# Mutating a nanobody against a bacterial phosphoesterase

The target is a bacterial phosphoesterase: MHILVVSDSHGNTSNLKEAMLRHPEITRVLHCGDGEADIVALSAAYPSVRFDAVRGNCDLGALFPLRRLLRIAGRRIFMTHGHSYGTKYGVELLLERGRKDRADVVLFGHTHRRLIERQDGILLVNPGSIEGRFPARMATYVVLDLGDGVVTAEGYEL

The starting nanobody, numbered sequentially along its chain: QVQLQESGGGLVMTGGSLRLSCAVSGRTFIIAQMAWFRQAPGKEREFVSGMYWDDGSTYSADSVKDRFTISRDKTKNTVYLQMNSLKPEDTAVYYCAASNLYLGRISTSSSLYNYWGQGTQVTVSS

Modelled complex:
């Protein structure tokens, strides 16, 4: 089972739609925050796709929860935006939370920096920003593979 | 297309009970929340009771929380509203609504629901 992971769309639904078009078999999208209005719009446009989102620091409507613990294909996936976990100083608070929740995967955003690392049996993933605005910022996302083996992640650019 | 069909409305005496049903049909669809709204003549549509589909947790408006109970049958894709101790002020058209948004709370805002039924009339006479 494959899952599309995006974050920090900041009003750019075009790049998120393009990522979905490149992976037409994927029917589940996880958004790590700072895209509230984008997810509301895309949920209406794609009613057969499941969107799970968390609240980022720029999400003024406060529609989505600050964090989620999801169970998908027998995996425990903790997701948050990361702004309340000190991610500008490192990932230790996120890893501590992941260990407490016995997470297989920890997803976050906020930094706009793509990260895929495995520490203490936890796959730690930041998809980067799907926004992709000038100048020089690359739009990125991640695809998770929740197959029968160890969970893996692959990074993509637009 | 997702379609919602309400049933179970009618005329009832003050103090009576009714059970509304809302059948959800269509192709593949995602249900995150279901809710009942109502609209009395000359009034705005108002939230009555709602639930998260997956875990069955509920939230009801204060005016009905002791008298109305929302429930569901996942195998029939149907939501219910059990209305007890009915009052004349409960007279309204009752609408079933569905959302595919996985929100942090059950929404009381009609604008956050994607799909709506045609409505069923409930009339409570003295």

Every structure and binding outcome here comes from prediction, not measurement.

## 1. N100→D/Y102→S

What does N100→D/Y102→S do in the nanobody's CDR3?

Result: Predicted affinity is much lower. N100 had hydrogen-bonded to the backbone of target S43, while Y102 lay against target R50. The mutant cannot be placed reliably, so the added charge and the lost ring both remain suspects.

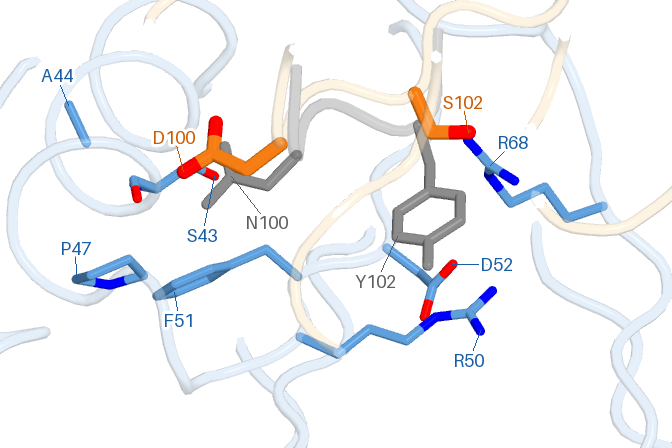
N100→D/Y102→S overlaid on the earlier pose, with old side chains gray, new ones orange and target residues, including S43, R50 and R68, blue. Only one of the repeated predictions is pictured each time, with dashes for its possible hydrogen bonds; the text goes by what most predictions agree on, which may be fewer bonds.

## 2. F29→S/G104→Y

What if F29→S/G104→Y removes a ring from CDR1 and adds one to CDR3?

Result: This is expected to be a much stronger binder, and it becomes the working design. Y104 keeps glycine's backbone hydrogen bond to target L63 and adds packing against target F64 and P65. S29 only grazes the target, but binder residues 30–32 gain contacts with target V49 and R50, perhaps because the smaller residue lets CDR1 settle. Binder Y102 and L112 lose their packing on target R50 and L63, respectively. Neither mutation can be credited alone.

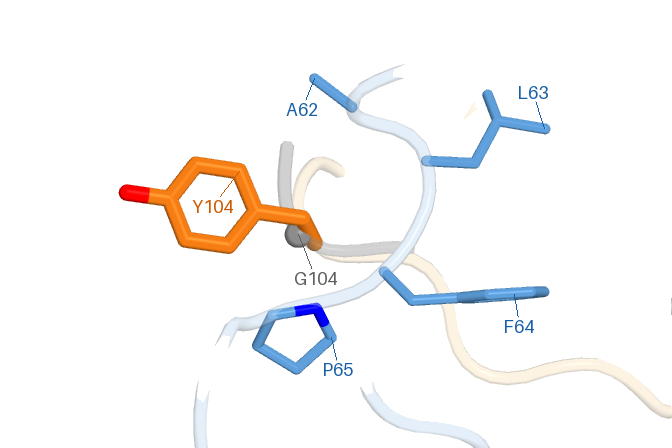
G104→Y beside target L63, F64 and P65.

## 3. D54→E/Y102→W

How do the larger side chains of D54→E/Y102→W fare?

Result: Predicted affinity is about the same, and the working design stays. In CDR2, E54 preserves the salt bridge to target R50. W102 retains tyrosine's backbone bond to target F51 and its packing against R68, and reaches target P65 without evident net benefit.

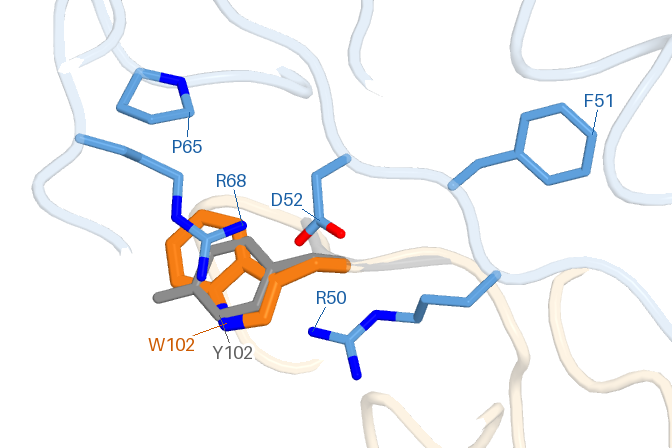
Y102→W near target F51, P65 and R68.

## 4. R27→H/Y102→I

What follows from R27→H/Y102→I?

Result: The pair is predicted to impair binding greatly. In CDR1, R27 had hydrogen-bonded to the backbone of target S48, whereas the shorter histidine makes no lasting contact. I102 still meets target F51 and R68 and adds D52, although a charged patch may suit this nonpolar side chain poorly.

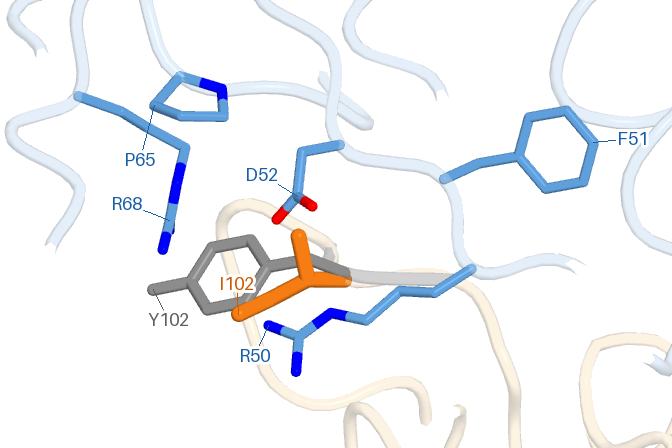
Y102→I near target F51, D52 and R68.

## 5. D54→E/N100→D

Does D54→E/N100→D, lengthening one acid and adding another, help or hurt?

Result: It is computed to be strongly unfavorable. In the working design, N100 hydrogen-bonds to the target backbone at S43, Y46, V49 and F51. D100 only skims this site, E54 loses the salt bridge to target R50, and several CDR1 contacts disappear. Since E54 is tolerated in design 3, D100 is the likelier cause: unlike asparagine, its side chain cannot donate hydrogen bonds to backbone carbonyls.

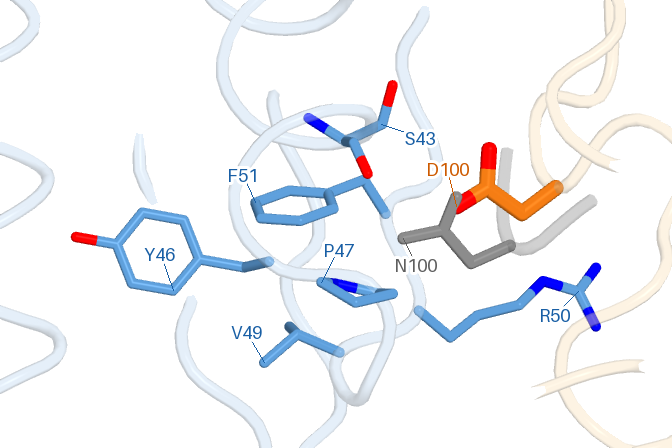
N100→D among target S43, Y46, V49 and F51.

## 6. L101→F/Y104→P/Y115→D

How does CDR3 respond to L101→F/Y104→P/Y115→D?

Result: A far weaker binder is expected, with no dependable pose. L101 had nestled among target V40, S43, F51 and F64, where phenylalanine may be too bulky. Proline lacks a backbone NH and could disrupt the bond from position 104 to target L63. D115 removes a tyrosine that both packed against and hydrogen-bonded to target P47.

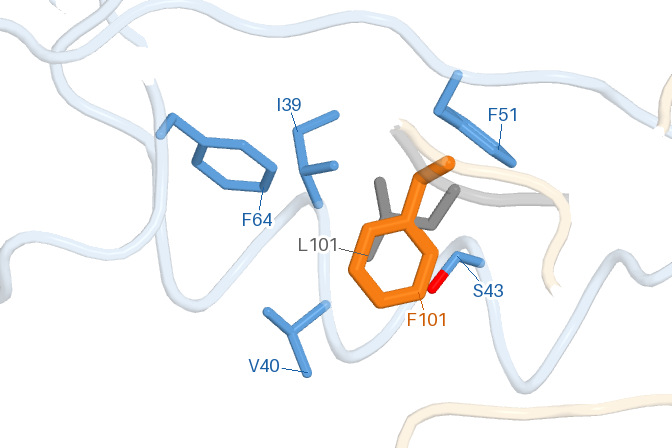
L101→F among target V40, S43, F51 and F64.

## 7. R27→T/S29→E/Y102→K

What happens when R27→T/S29→E/Y102→K redistributes charge?

Result: Predicted affinity is lower. T27 gives up the bond to target S48, and E29, like serine, hardly reaches target R50. K102 keeps the backbone bond to target F51 but brings positive charge near target R50 and R68, which probably repel it.

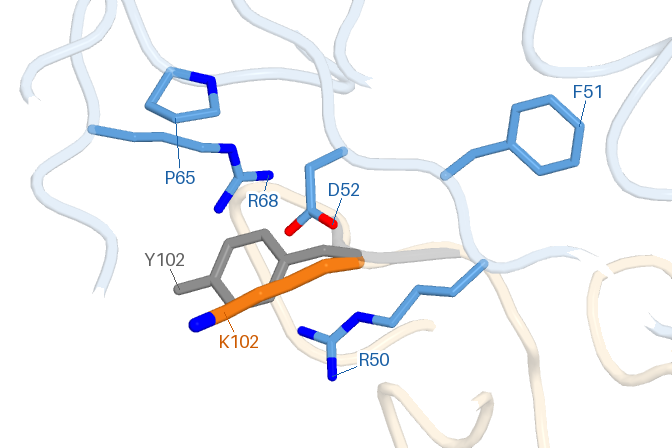
Y102→K near target R50, F51 and R68.

## 8. I31→K/N100→T/Y115→P

Where does I31→K/N100→T/Y115→P lead?

Result: These mutations are predicted to impair binding severely, and the pose becomes uncertain. I31 had a backbone hydrogen bond to target R50, an awkward neighbor for lysine. Threonine may be too short to reproduce the N100 bonds, and P115 lacks the ring and hydroxyl that tyrosine offered target P47.

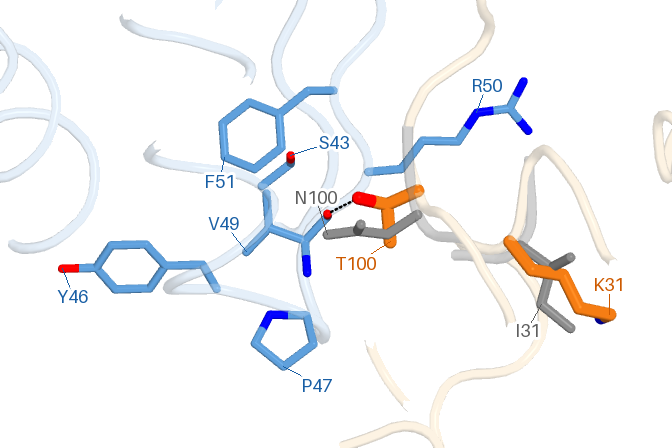
I31→K/N100→T with target S43, Y46, V49 and R50.

## 9. L101→I/Y104→G

What comes of L101→I/Y104→G, which shifts a side-chain branch and restores glycine?

Result: Predicted affinity is higher, making this the working design. I101 trades target F51 for I39 while keeping V40, S43 and F64. G104 gives up tyrosine's packing but retains the backbone bond to target L63, and binder I30 gains contact with target R50. Isoleucine may fit the hydrophobic patch better, though its effect is not isolated. The ring at 104 appears dispensable here.

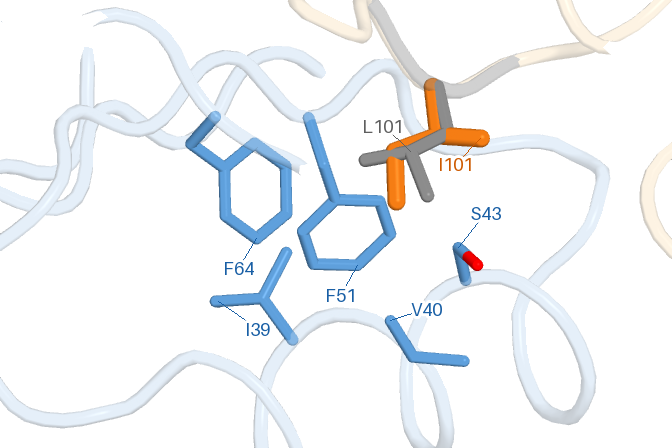
L101→I among target I39, V40, F51 and F64.

## 10. A32→D/R105→L

What is the effect of A32→D/R105→L, in CDR1 and CDR3?

Result: The combination is computed to be highly unfavorable and yields no trustworthy pose. In the working design, A32 only brushes target R50, as R105 does target L63. Such light contacts do not explain the loss.

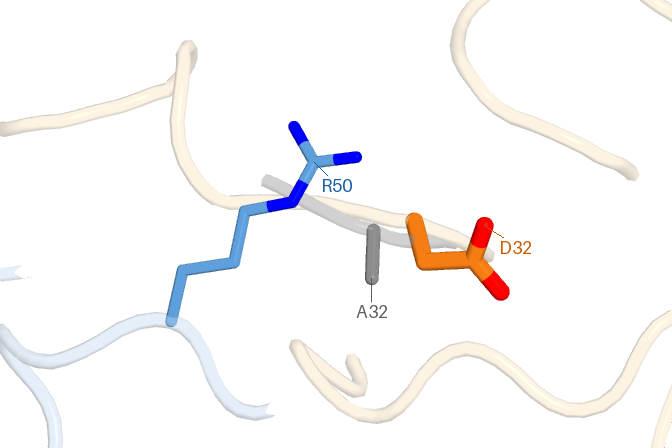
A32→D beside target R50.

## 11. N100→F/Y102→Q

What if N100→F/Y102→Q puts a ring in place of an amide, and vice versa?

Result: Predicted affinity is far lower, and the model cannot settle on a pose. Phenylalanine cannot supply the side-chain hydrogen bonds of N100 to target S43, Y46 and V49. Glutamine may also cover target R68 less well than tyrosine.

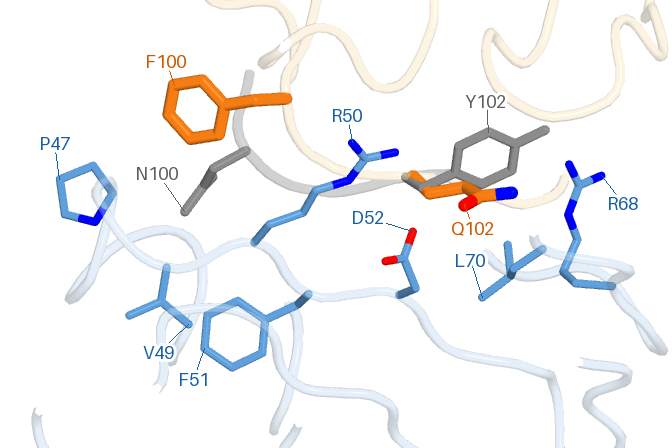
N100→F/Y102→Q near target V49, F51 and R68.

## 12. N100→E/I101→L

How does N100→E/I101→L compare with the working design?

Result: It is expected to be a much weaker binder, with no reliable placement. Leucine served at 101 in earlier working designs, so suspicion falls on E100, which would bring a longer, negative side chain to the target carbonyls that asparagine bonded.

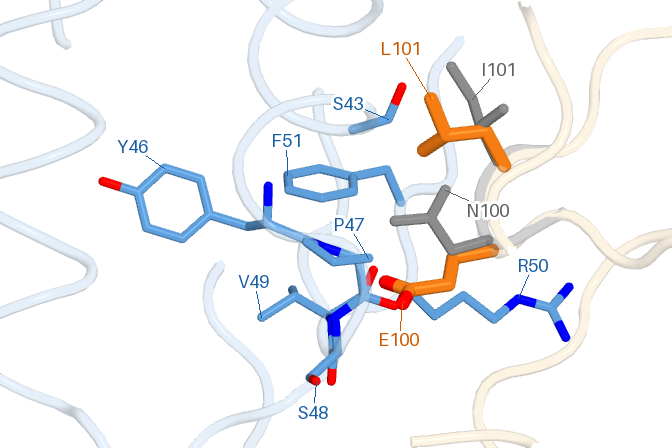
N100→E/I101→L overlaid on the earlier pose, near target S43, Y46 and V49.

## 13. S29→D/S107→A/L112→F

What does S29→D/S107→A/L112→F change?

Result: It is predicted to improve binding and becomes the working design. In CDR3, L112 had only grazed target V40, whereas F112 rests against both V40 and L63, plausibly covering more hydrophobic surface. D29 lightly touches target T27 as well as R50, and binder R27 gains a hydrogen bond to that threonine. Position 107 has no stable contact before or after. The three contributions cannot be separated.

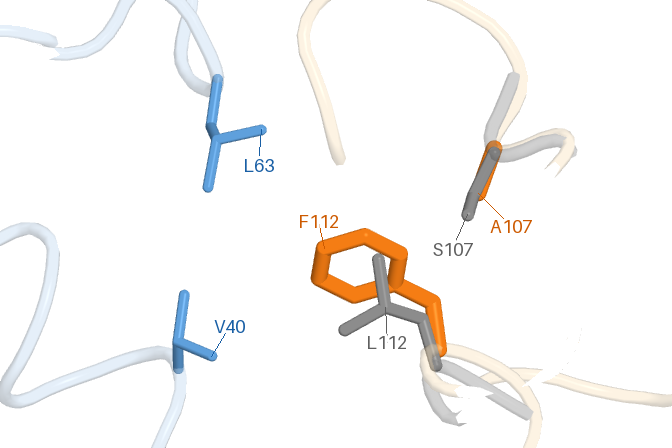
S107→A/L112→F with target V40 and L63.

## 14. I31→W/F112→I

How does I31→W/F112→I, shifting bulk from CDR3 to CDR1, turn out?

Result: Predicted affinity is sharply lower. W31 keeps the backbone bond to target R50, but I112 loses the ring's contacts with target V40 and L63. Binder I30 and A32 also stop packing against target R50, and binder N114 loses its bond to target S43, suggesting a wider disturbance.

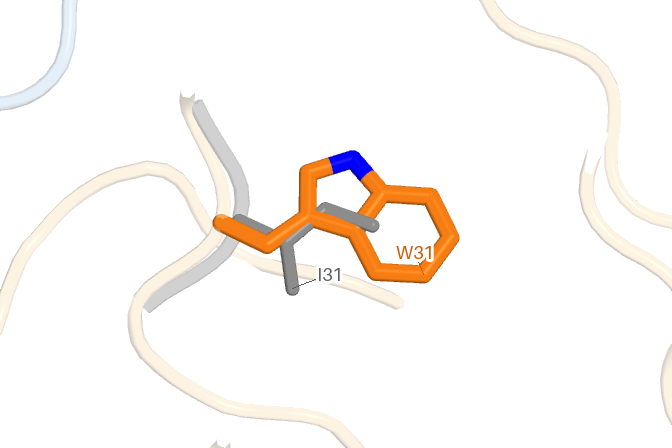
I31→W, with no target residue close enough to draw.

## 15. I30→Q/F112→I/N114→F

What happens with I30→Q/F112→I/N114→F?

Result: This set is computed to be very unfavorable. Q30 keeps target S48 but loses V49 and R50, and I112 again disengages. F114 retains packing against target P47 and adds A44, but forfeits asparagine's hydrogen bond to S43. The F112→I mutation shared with design 14 is a plausible contributor, though never tested alone.

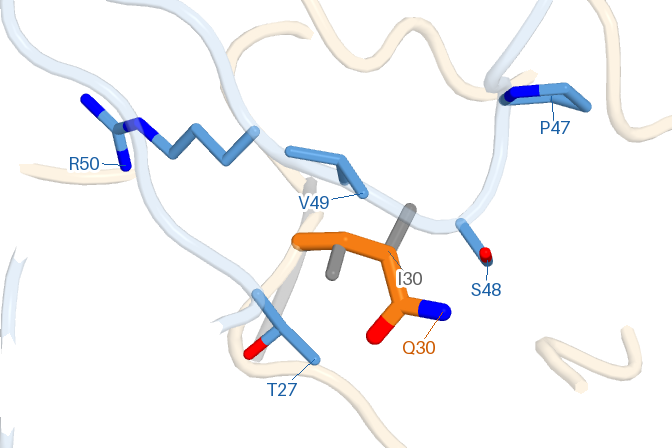
I30→Q near target S48, V49 and R50.

## What the target wants from a binder

Design 13 is the best overall, with a confidently modelled interface and much higher predicted affinity than the start. It carries F29→D/L101→I/S107→A/L112→F.

Its sequence: QVQLQESGGGLVMTGGSLRLSCAVSGRTDIIAQMAWFRQAPGKEREFVSGMYWDDGSTYSADSVKDRFTISRDKTKNTVYLQMNSLKPEDTAVYYCAASNIYLGRIATSSSFYNYWGQGTQVTVSS

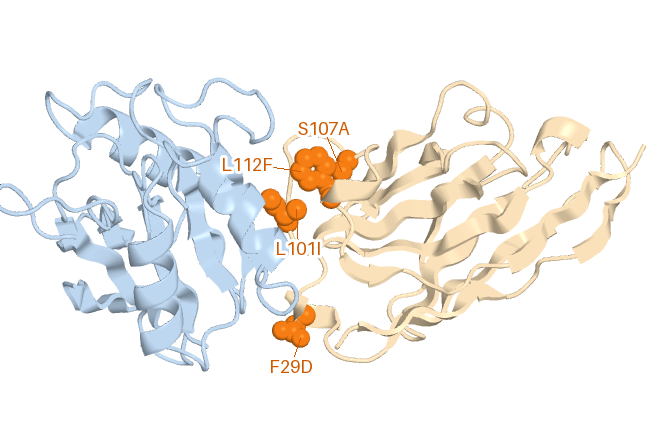
The final complex, with the target pale blue, the binder pale orange and side chains that differ from the start as orange spheres.

The predictions favor a CDR3 that hydrogen-bonds to the target's backbone. Asparagine at 100 appears central, supported by N114, Y115 and the backbones of Y102 and G104. They also favor hydrophobic cover for target I39, V40, L63 and F64, supplied by binder I101, L103 and F112, and an aromatic residue at 102 against target R68. Around target R50, the favored arrangement combines nonpolar binder residues at 30–32 with an acid at 54, while binder R27 reaches target T27.

Designs that replace N100, shorten R27, shrink F112 or put lysine near target R50 and R68 all have lower predicted affinity. These are the changes to avoid, bearing in mind that each comes paired with other mutations, so its individual role is inferred.